Side-chain recognition between a nanobody and a Halorhodospira transposase-like protein

The target is a Halorhodospira protein annotated as "transposase and inactivated derivatives-like", and the sequence used here may be one domain of it. The site combines a stretch of beta strands with neighbouring helices and loops, presenting hydrophobic side chains among several arginines.

Target sequence: MHQEVSPQGRCVRFCLTTHGRHPWLARPEAVQRLRTAFRQVARRRPLVWDAAVVLPDAVHGLWRLPPDDPDPRPRWQAAKAHCTRHLRHWPGLPRGRLWRPGVAWWDVDPEAWREALDHIHWEPVRRGLVGRPEGWRYSSYRRCLAAGLYPAGWSGPQGGA

Starting nanobody: EVQLVESGGGVVQPGGSLRLSCAASGFTLGINAMAWYRQAAGIERELIASIFSGGTIHYVDSVKGRFTISRDNSENTMYLQMNSLRAEDTGLYYCARWDMFEFDYDYWGQGTLVTVSS

Co-folded model of the target and the binder:
């Protein structure tokens, strides 16, 4: 199924989830591996993060992809494969698969961009990991707060997120 | 290699205008989140304007209505048009590329100096 891609690129929201929701992601070594994986992917298939949150069992992201290479799926597959190759021998990780098969994802229209951003940034609160979104280390929220996209004391997405 | 080079700074009288440029190399500027910061002597850098990948723009209150951020993708360059300049606008102006997945890391230029004085 083909979707029309705007000249400014394709915007997608997604969630990569660990196999069995094992909580191995939100730690420095795993985040550094994710950074390396996504940098390597981006060198071949450009991508830009508009928002990112790394939870213990999931990576939530909002990407913009160029019009001439707009398919997000090879990017996720390559990043997951990179992590699997480099992490499978780490102490304390589960044996076997590290990732849930597939990716939950949606195209995001320009009118829905802000709503997607807001939901991604609220995930650590929604999941009960922190009381305020600025308390989650692996989040783009603090950058967006400093940029004025959020008021101090922001109370989350409207409509019950 | 990511590089950002600011230019267009100078000395201008209050009420005057300047246009700053931020030339990018090593990445496509037009799809990245970009920002302008300024730093007055003895003060931390402050964010003054930003543009997100989809074109959403934000300005801090002290420059809103006077400064305009824009970009020219054919030149891989971001601009800051500064009008109605005031003495408190004096400072070193930096452009930055935000990397949302690095969380606390930005790519910075070297800055261009703007002096607003009589």

All structures and binding effects described here come from computation and would have to be confirmed by experiment. Residues are numbered sequentially along each chain, without an antibody numbering scheme. Every mutation is in the binder, and each variant is built on and compared with the running best, initially the starting nanobody.

Ile31Phe + Gly54Val, in CDR1 and CDR2, is predicted to improve binding. Where isoleucine touched target Val48, the phenylalanine lies against target Gln8, Pro66 and Pro67, and the valine reaches target Trp113 from a position that made little contact. Added nonpolar surface probably helps, although neither mutation can be credited alone. Both enter the running best.

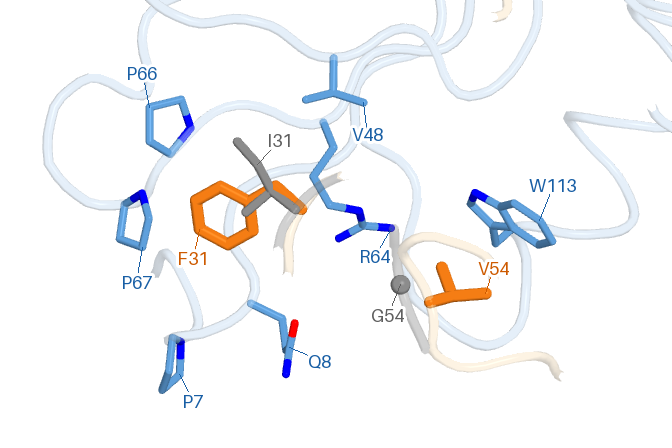
Ile31Phe + Gly54Val near target Gln8, Val48, Pro66, Pro67 and Trp113, with old side chains gray, new ones orange and target residues blue. These views use one predicted model apiece and draw its polar contacts as dashes; the text goes by what most predictions agree on, which may be fewer bonds.

With Ser53Met + Phe101Leu, the modelled interaction gets much weaker. The CDR2 serine's hydrogen bonds to target Asp50 and Arg64 give way to simple packing on target Cys11 and Arg64. In CDR3, leucine covers less of the hydrophobic patch around target Trp49 than phenylalanine did. Either loss could matter, and the pair is dropped.

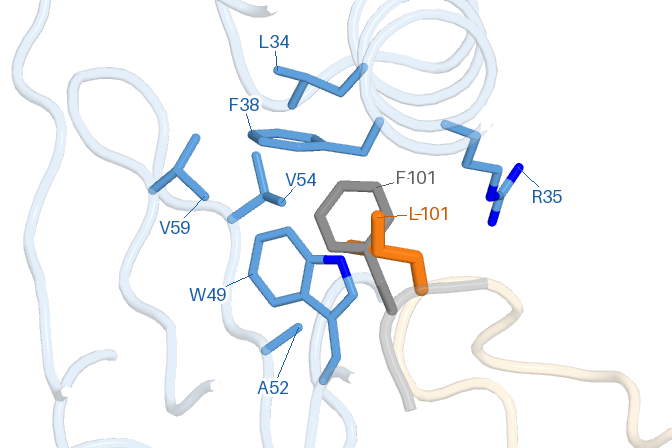
Phe101Leu beside target Arg35, Phe38 and Trp49.

Met100Ser, in CDR3, is expected to hurt considerably and is not kept. Methionine spans from target Trp49 and Asp50 to the helix bearing Ser140, Arg143 and Cys144. Serine retains Trp49 and bonds to the Asp50 backbone but loses the helix, suggesting that the hydrogen bond cannot repay the lost packing.

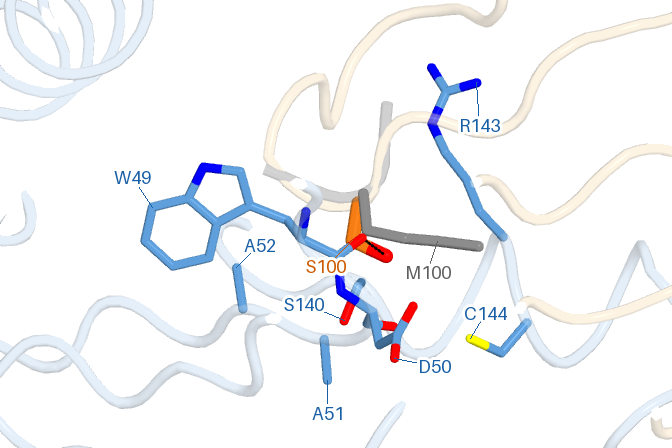
Met100Ser with target Trp49, Asp50, Arg143 and Cys144.

Asp99Ser, also in CDR3, strengthens the modelled interaction and is carried forward. Aspartate only grazed target Trp49 and Arg143, whereas the serine's backbone forms a hydrogen bond with Arg143. Because the bond uses the main chain, the benefit may lie in how the loop settles. Binder Leu47 and Met100 give up some packing in exchange.

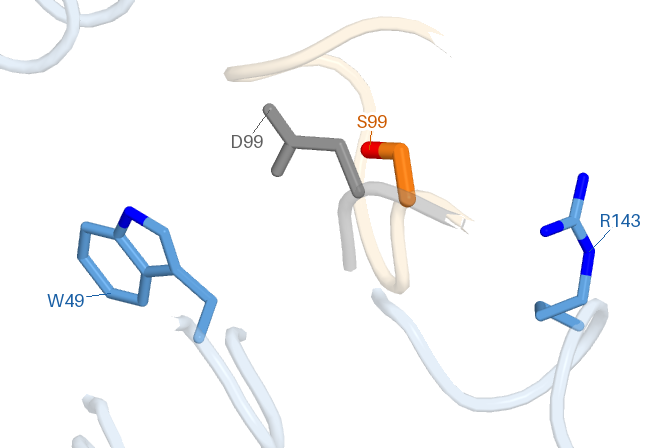
Asp99Ser near target Trp49 and Arg143.

Ser53Tyr + Phe103Glu is predicted to impair binding severely and is discarded. The variant cannot be placed reliably on the target, so its contacts are unknown. Tyrosine may crowd the spot where serine bonded to target Asp50 and Arg64, while glutamate puts a charge where a CDR3 ring lay against target Leu34, Phe38 and Trp49.

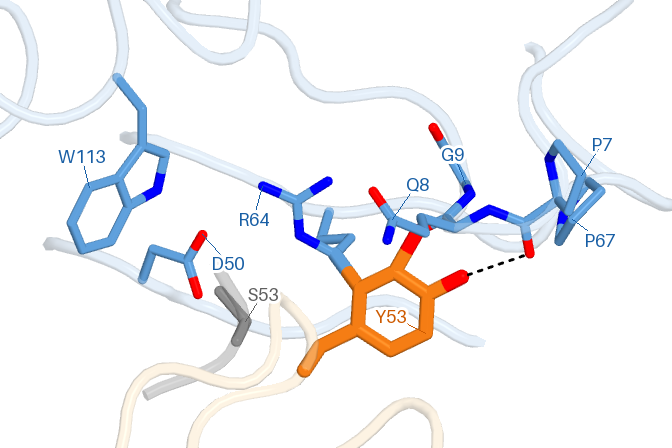
Ser53Tyr with target Asp50, Arg64 and Trp113.

The CDR1 pair Gly30Ser + Asn32Ser weakens the modelled interaction and is set aside. Binder position 30 has no consistent contact with either residue in place. At position 32, the shorter serine scarcely reaches target Val48, on which asparagine rested. That loss may contribute, as may the removal of glycine's backbone freedom.

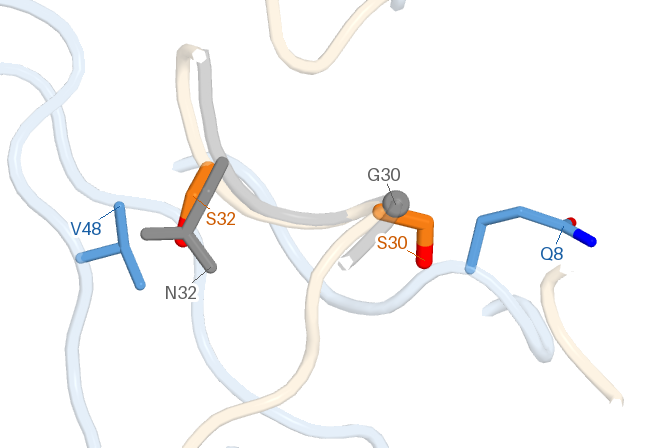
Gly30Ser + Asn32Ser with target Gln8 and Val48.

His58Trp, in CDR2, leaves predicted binding about the same. The larger ring keeps the contact with target Gly148 and adds Ala147, but the extra coverage brings no evident benefit. Histidine stays.

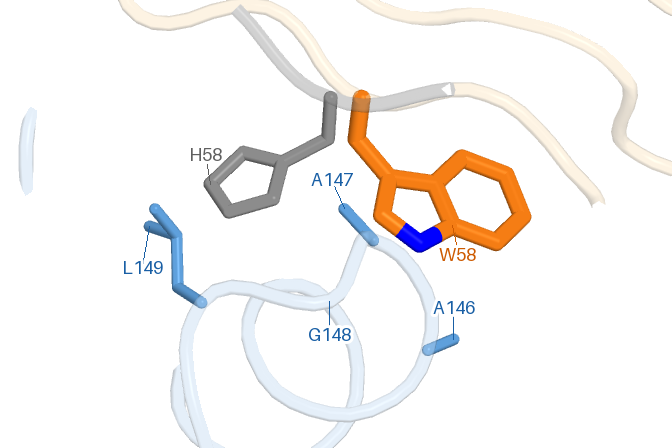
His58Trp beside target Ala147 and Gly148.

A large loss of predicted binding follows Phe31Thr + Asp106Glu. Threonine keeps target Arg64 but gives up the ring's contacts with target Gln8, Gly9, Pro66 and Pro67. The CDR3 glutamate preserves aspartate's salt bridge to target Arg143, so the missing ring is the likelier cause, though it is not tested alone. Neither mutation is retained.

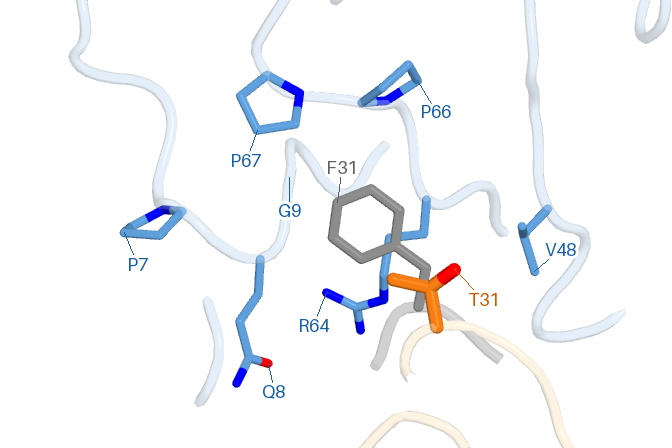
Phe31Thr among target Gln8, Gly9, Arg64, Pro66 and Pro67.

Asn32Leu is expected to hurt badly and is rejected. Although more hydrophobic, leucine makes less contact with target Val48 than asparagine, and neighbouring binder Phe31 shifts from target Pro66 toward Pro7. Together with the earlier serine variant, this suggests that asparagine helps set the shape of CDR1.

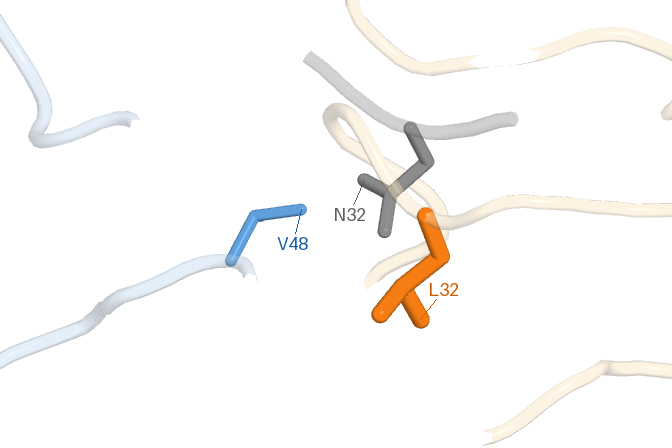
Asn32Leu next to target Val48.

Trp98Leu + Asp104Tyr, both in CDR3, is expected to help and becomes the running best. Leucine keeps target Arg143 but releases Ala147, while binder position 104 makes only glancing contact before and after. Target Ala147 now meets binder Leu47 and forms a backbone hydrogen bond with binder Ser50, and binder Met100 regains target Cys144. The gain may therefore come from a better fit of neighbouring residues.

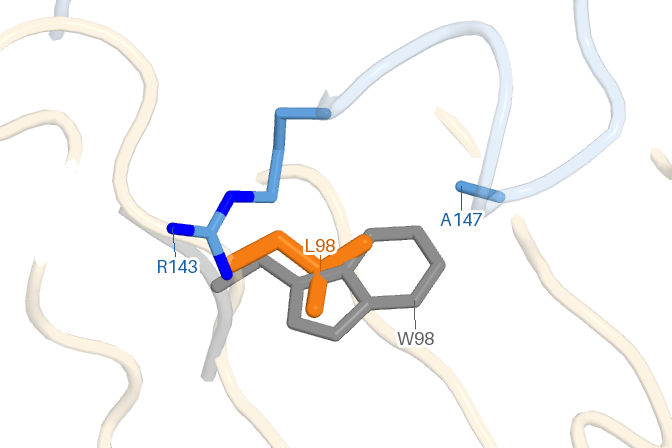
Trp98Leu with target Arg143 and Ala147.

Phe101Asn makes little difference to the modelled interaction and is not adopted. Of the ring's partners, target Leu34, Arg35, Phe38, Trp49 and Ala52, asparagine keeps only Trp49. Binder Phe103 and Tyr104 also move onto that tryptophan as binder Met100 leaves it, so a rearranged loop may compensate.

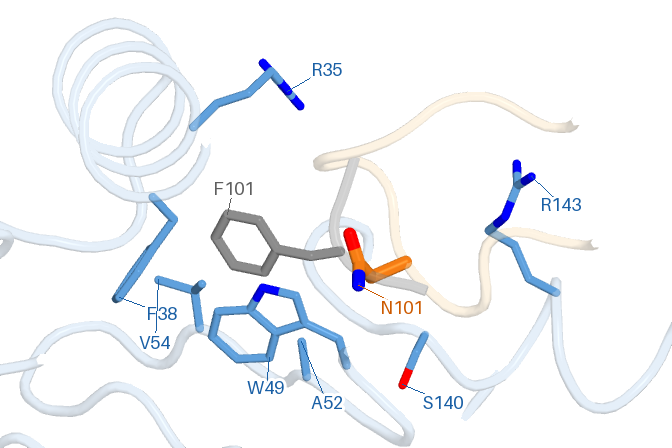
Phe101Asn near target Arg35, Phe38, Trp49 and Ala52.

Ser50Val + Met100Lys sharply impairs predicted binding, and the running best stands. No dependable model of the complex emerges, so any explanation is tentative. Valine lacks the CDR2 hydroxyl that bonded to the backbone of target Ala147, and lysine would bring a positive charge close to target Arg143.

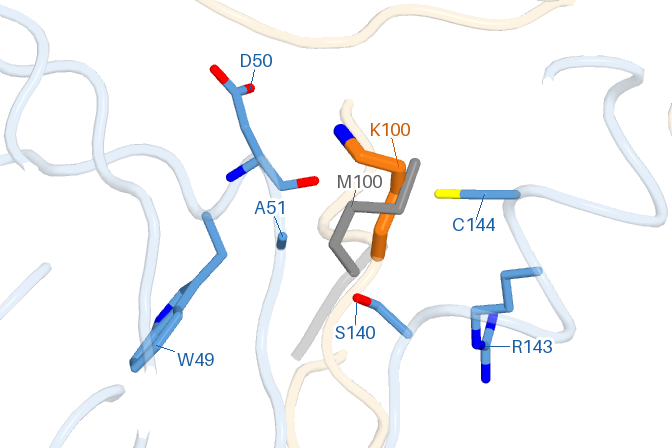
Met100Lys with target Trp49, Asp50, Arg143 and Cys144.

Val54Phe is predicted to be roughly neutral. The ring keeps target Trp113 and extends to target Gln8, Cys11, Arg64 and Pro110, while binder Ser53 loses its packing against Arg64. A broader footprint apparently adds little to what valine supplies, and valine remains.

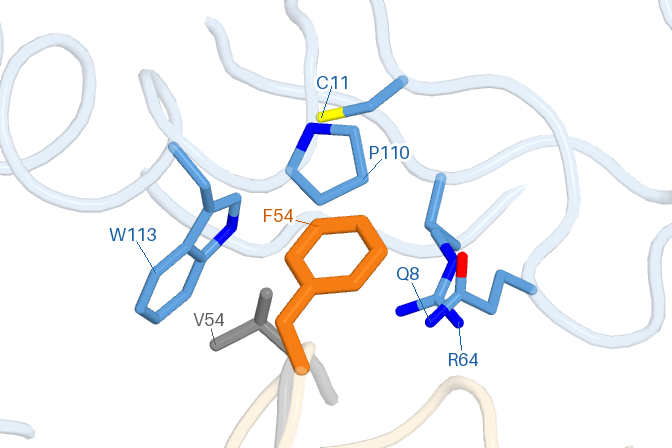
Val54Phe among target Gln8, Cys11, Arg64, Pro110 and Trp113.

With Ser50Leu, the modelled interaction gets far weaker, so serine is retained. Leucine touches target Ala147 but cannot make serine's hydrogen bond to its backbone. Binder Phe52, His58 and Met100 also lose contact with target Ala147, Gly148 and Cys144, respectively, as though the added bulk pushes the surfaces apart.

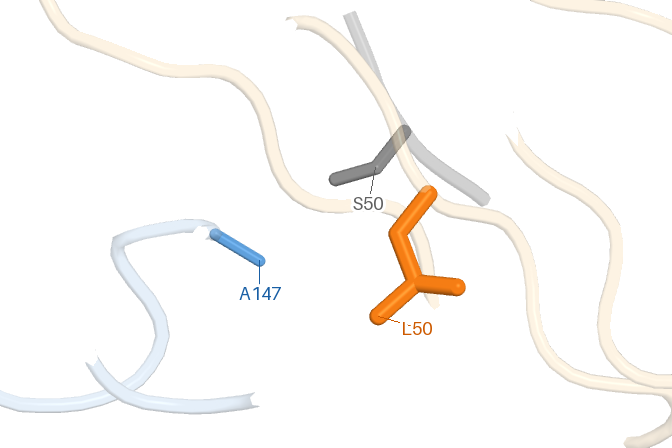
Ser50Leu beside target Ala147.

Phe31Met has no appreciable effect on predicted binding, and phenylalanine stays. Methionine keeps target Arg64 and Pro66 and trades Gln8, Gly9 and Pro67 for Val48 and Leu65. Read alongside the threonine variant, this suggests that a large nonpolar side chain matters more here than aromaticity.

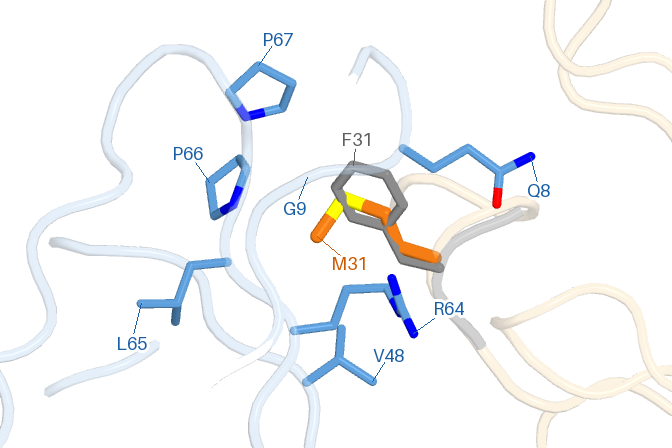
Phe31Met with target Val48, Arg64, Leu65 and Pro66.

Phe52Ile + Ser53Thr, in CDR2, is expected to hurt substantially and is dropped. Isoleucine holds target Trp113 and Leu149 but loses Ala147. Threonine still forms a hydrogen bond with target Asp50, but no longer with Arg64. Adjacent beta-branched residues may fit this surface poorly, though their separate effects are unknown.

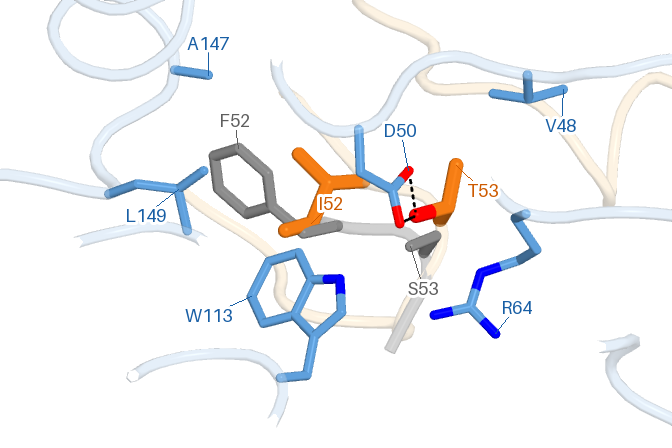
Phe52Ile + Ser53Thr near target Asp50, Arg64, Trp113, Ala147 and Leu149.

Phe101Val makes the modelled interaction stronger and is kept. Valine leaves the target helix carrying Arg35 and Phe38 and sits on target Trp49, Ala51 and Ala52. Binder Phe103 and Tyr104 close onto Trp49, and the tyrosine bonds to the backbone of target Phe38, although binder Met100 loses some packing. Asparagine allowed a similar rearrangement without a gain, so valine's compact nonpolar fit may make the difference. The earlier leucine came with a second mutation and is not directly comparable.

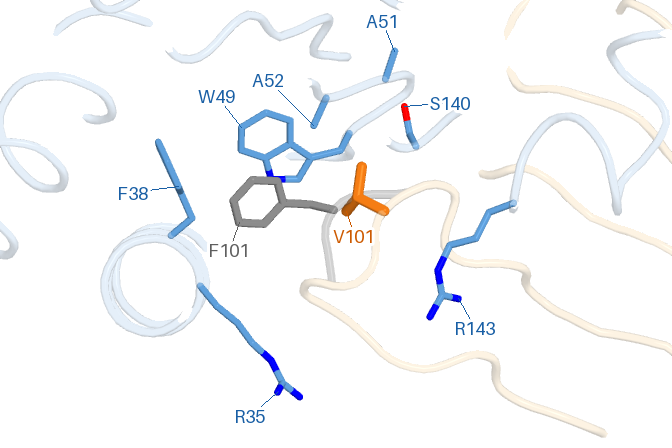
Phe101Val with target Phe38, Trp49, Ala51 and Ala52.

The best design overall carries Ile31Phe + Gly54Val + Trp98Leu + Asp99Ser + Phe101Val + Asp104Tyr. It is predicted to bind far better than the starting nanobody, and its interface is modelled with confidence.

Final sequence: EVQLVESGGGVVQPGGSLRLSCAASGFTLGFNAMAWYRQAAGIERELIASIFSVGTIHYVDSVKGRFTISRDNSENTMYLQMNSLRAEDTGLYYCARLSMVEFYYDYWGQGTLVTVSS

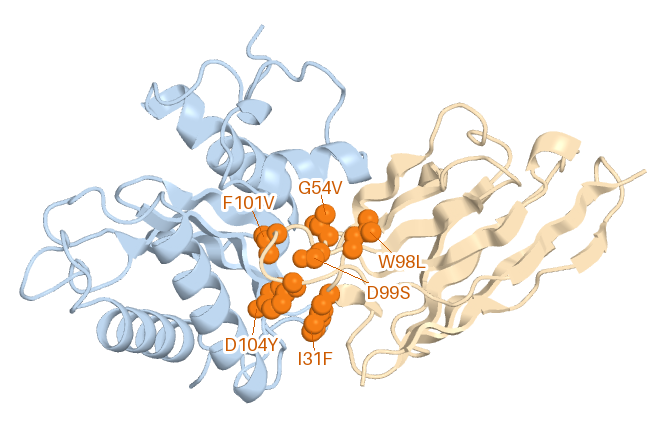
The whole final complex, with the target pale blue, the binder pale orange and side chains that differ from the start as orange spheres.

The predictions favor a binder that combines nonpolar packing with small, well-placed polar groups. Binder position 31 suits a large hydrophobic residue against the target loop around Pro66, supported by binder Asn32 on target Val48. In CDR2, Phe52 and Val54 cover target Leu149 and Trp113, while serines at 50 and 53 supply hydrogen bonds to the target's Ala147 backbone and to its Asp50 and Arg64. In CDR3, the favored arrangement has serine at 99, methionine at 100 against target Cys144, and a compact valine at 101, with binder Phe103 and Tyr104 gathered around target Trp49.

The same predictions argue against enlarging either CDR2 serine, replacing binder Asn32, shrinking position 31, or making position 100 small or charged, although some of these cautions rest on paired mutations. Larger rings at binder positions 54 and 58 add contact without an expected gain in binding.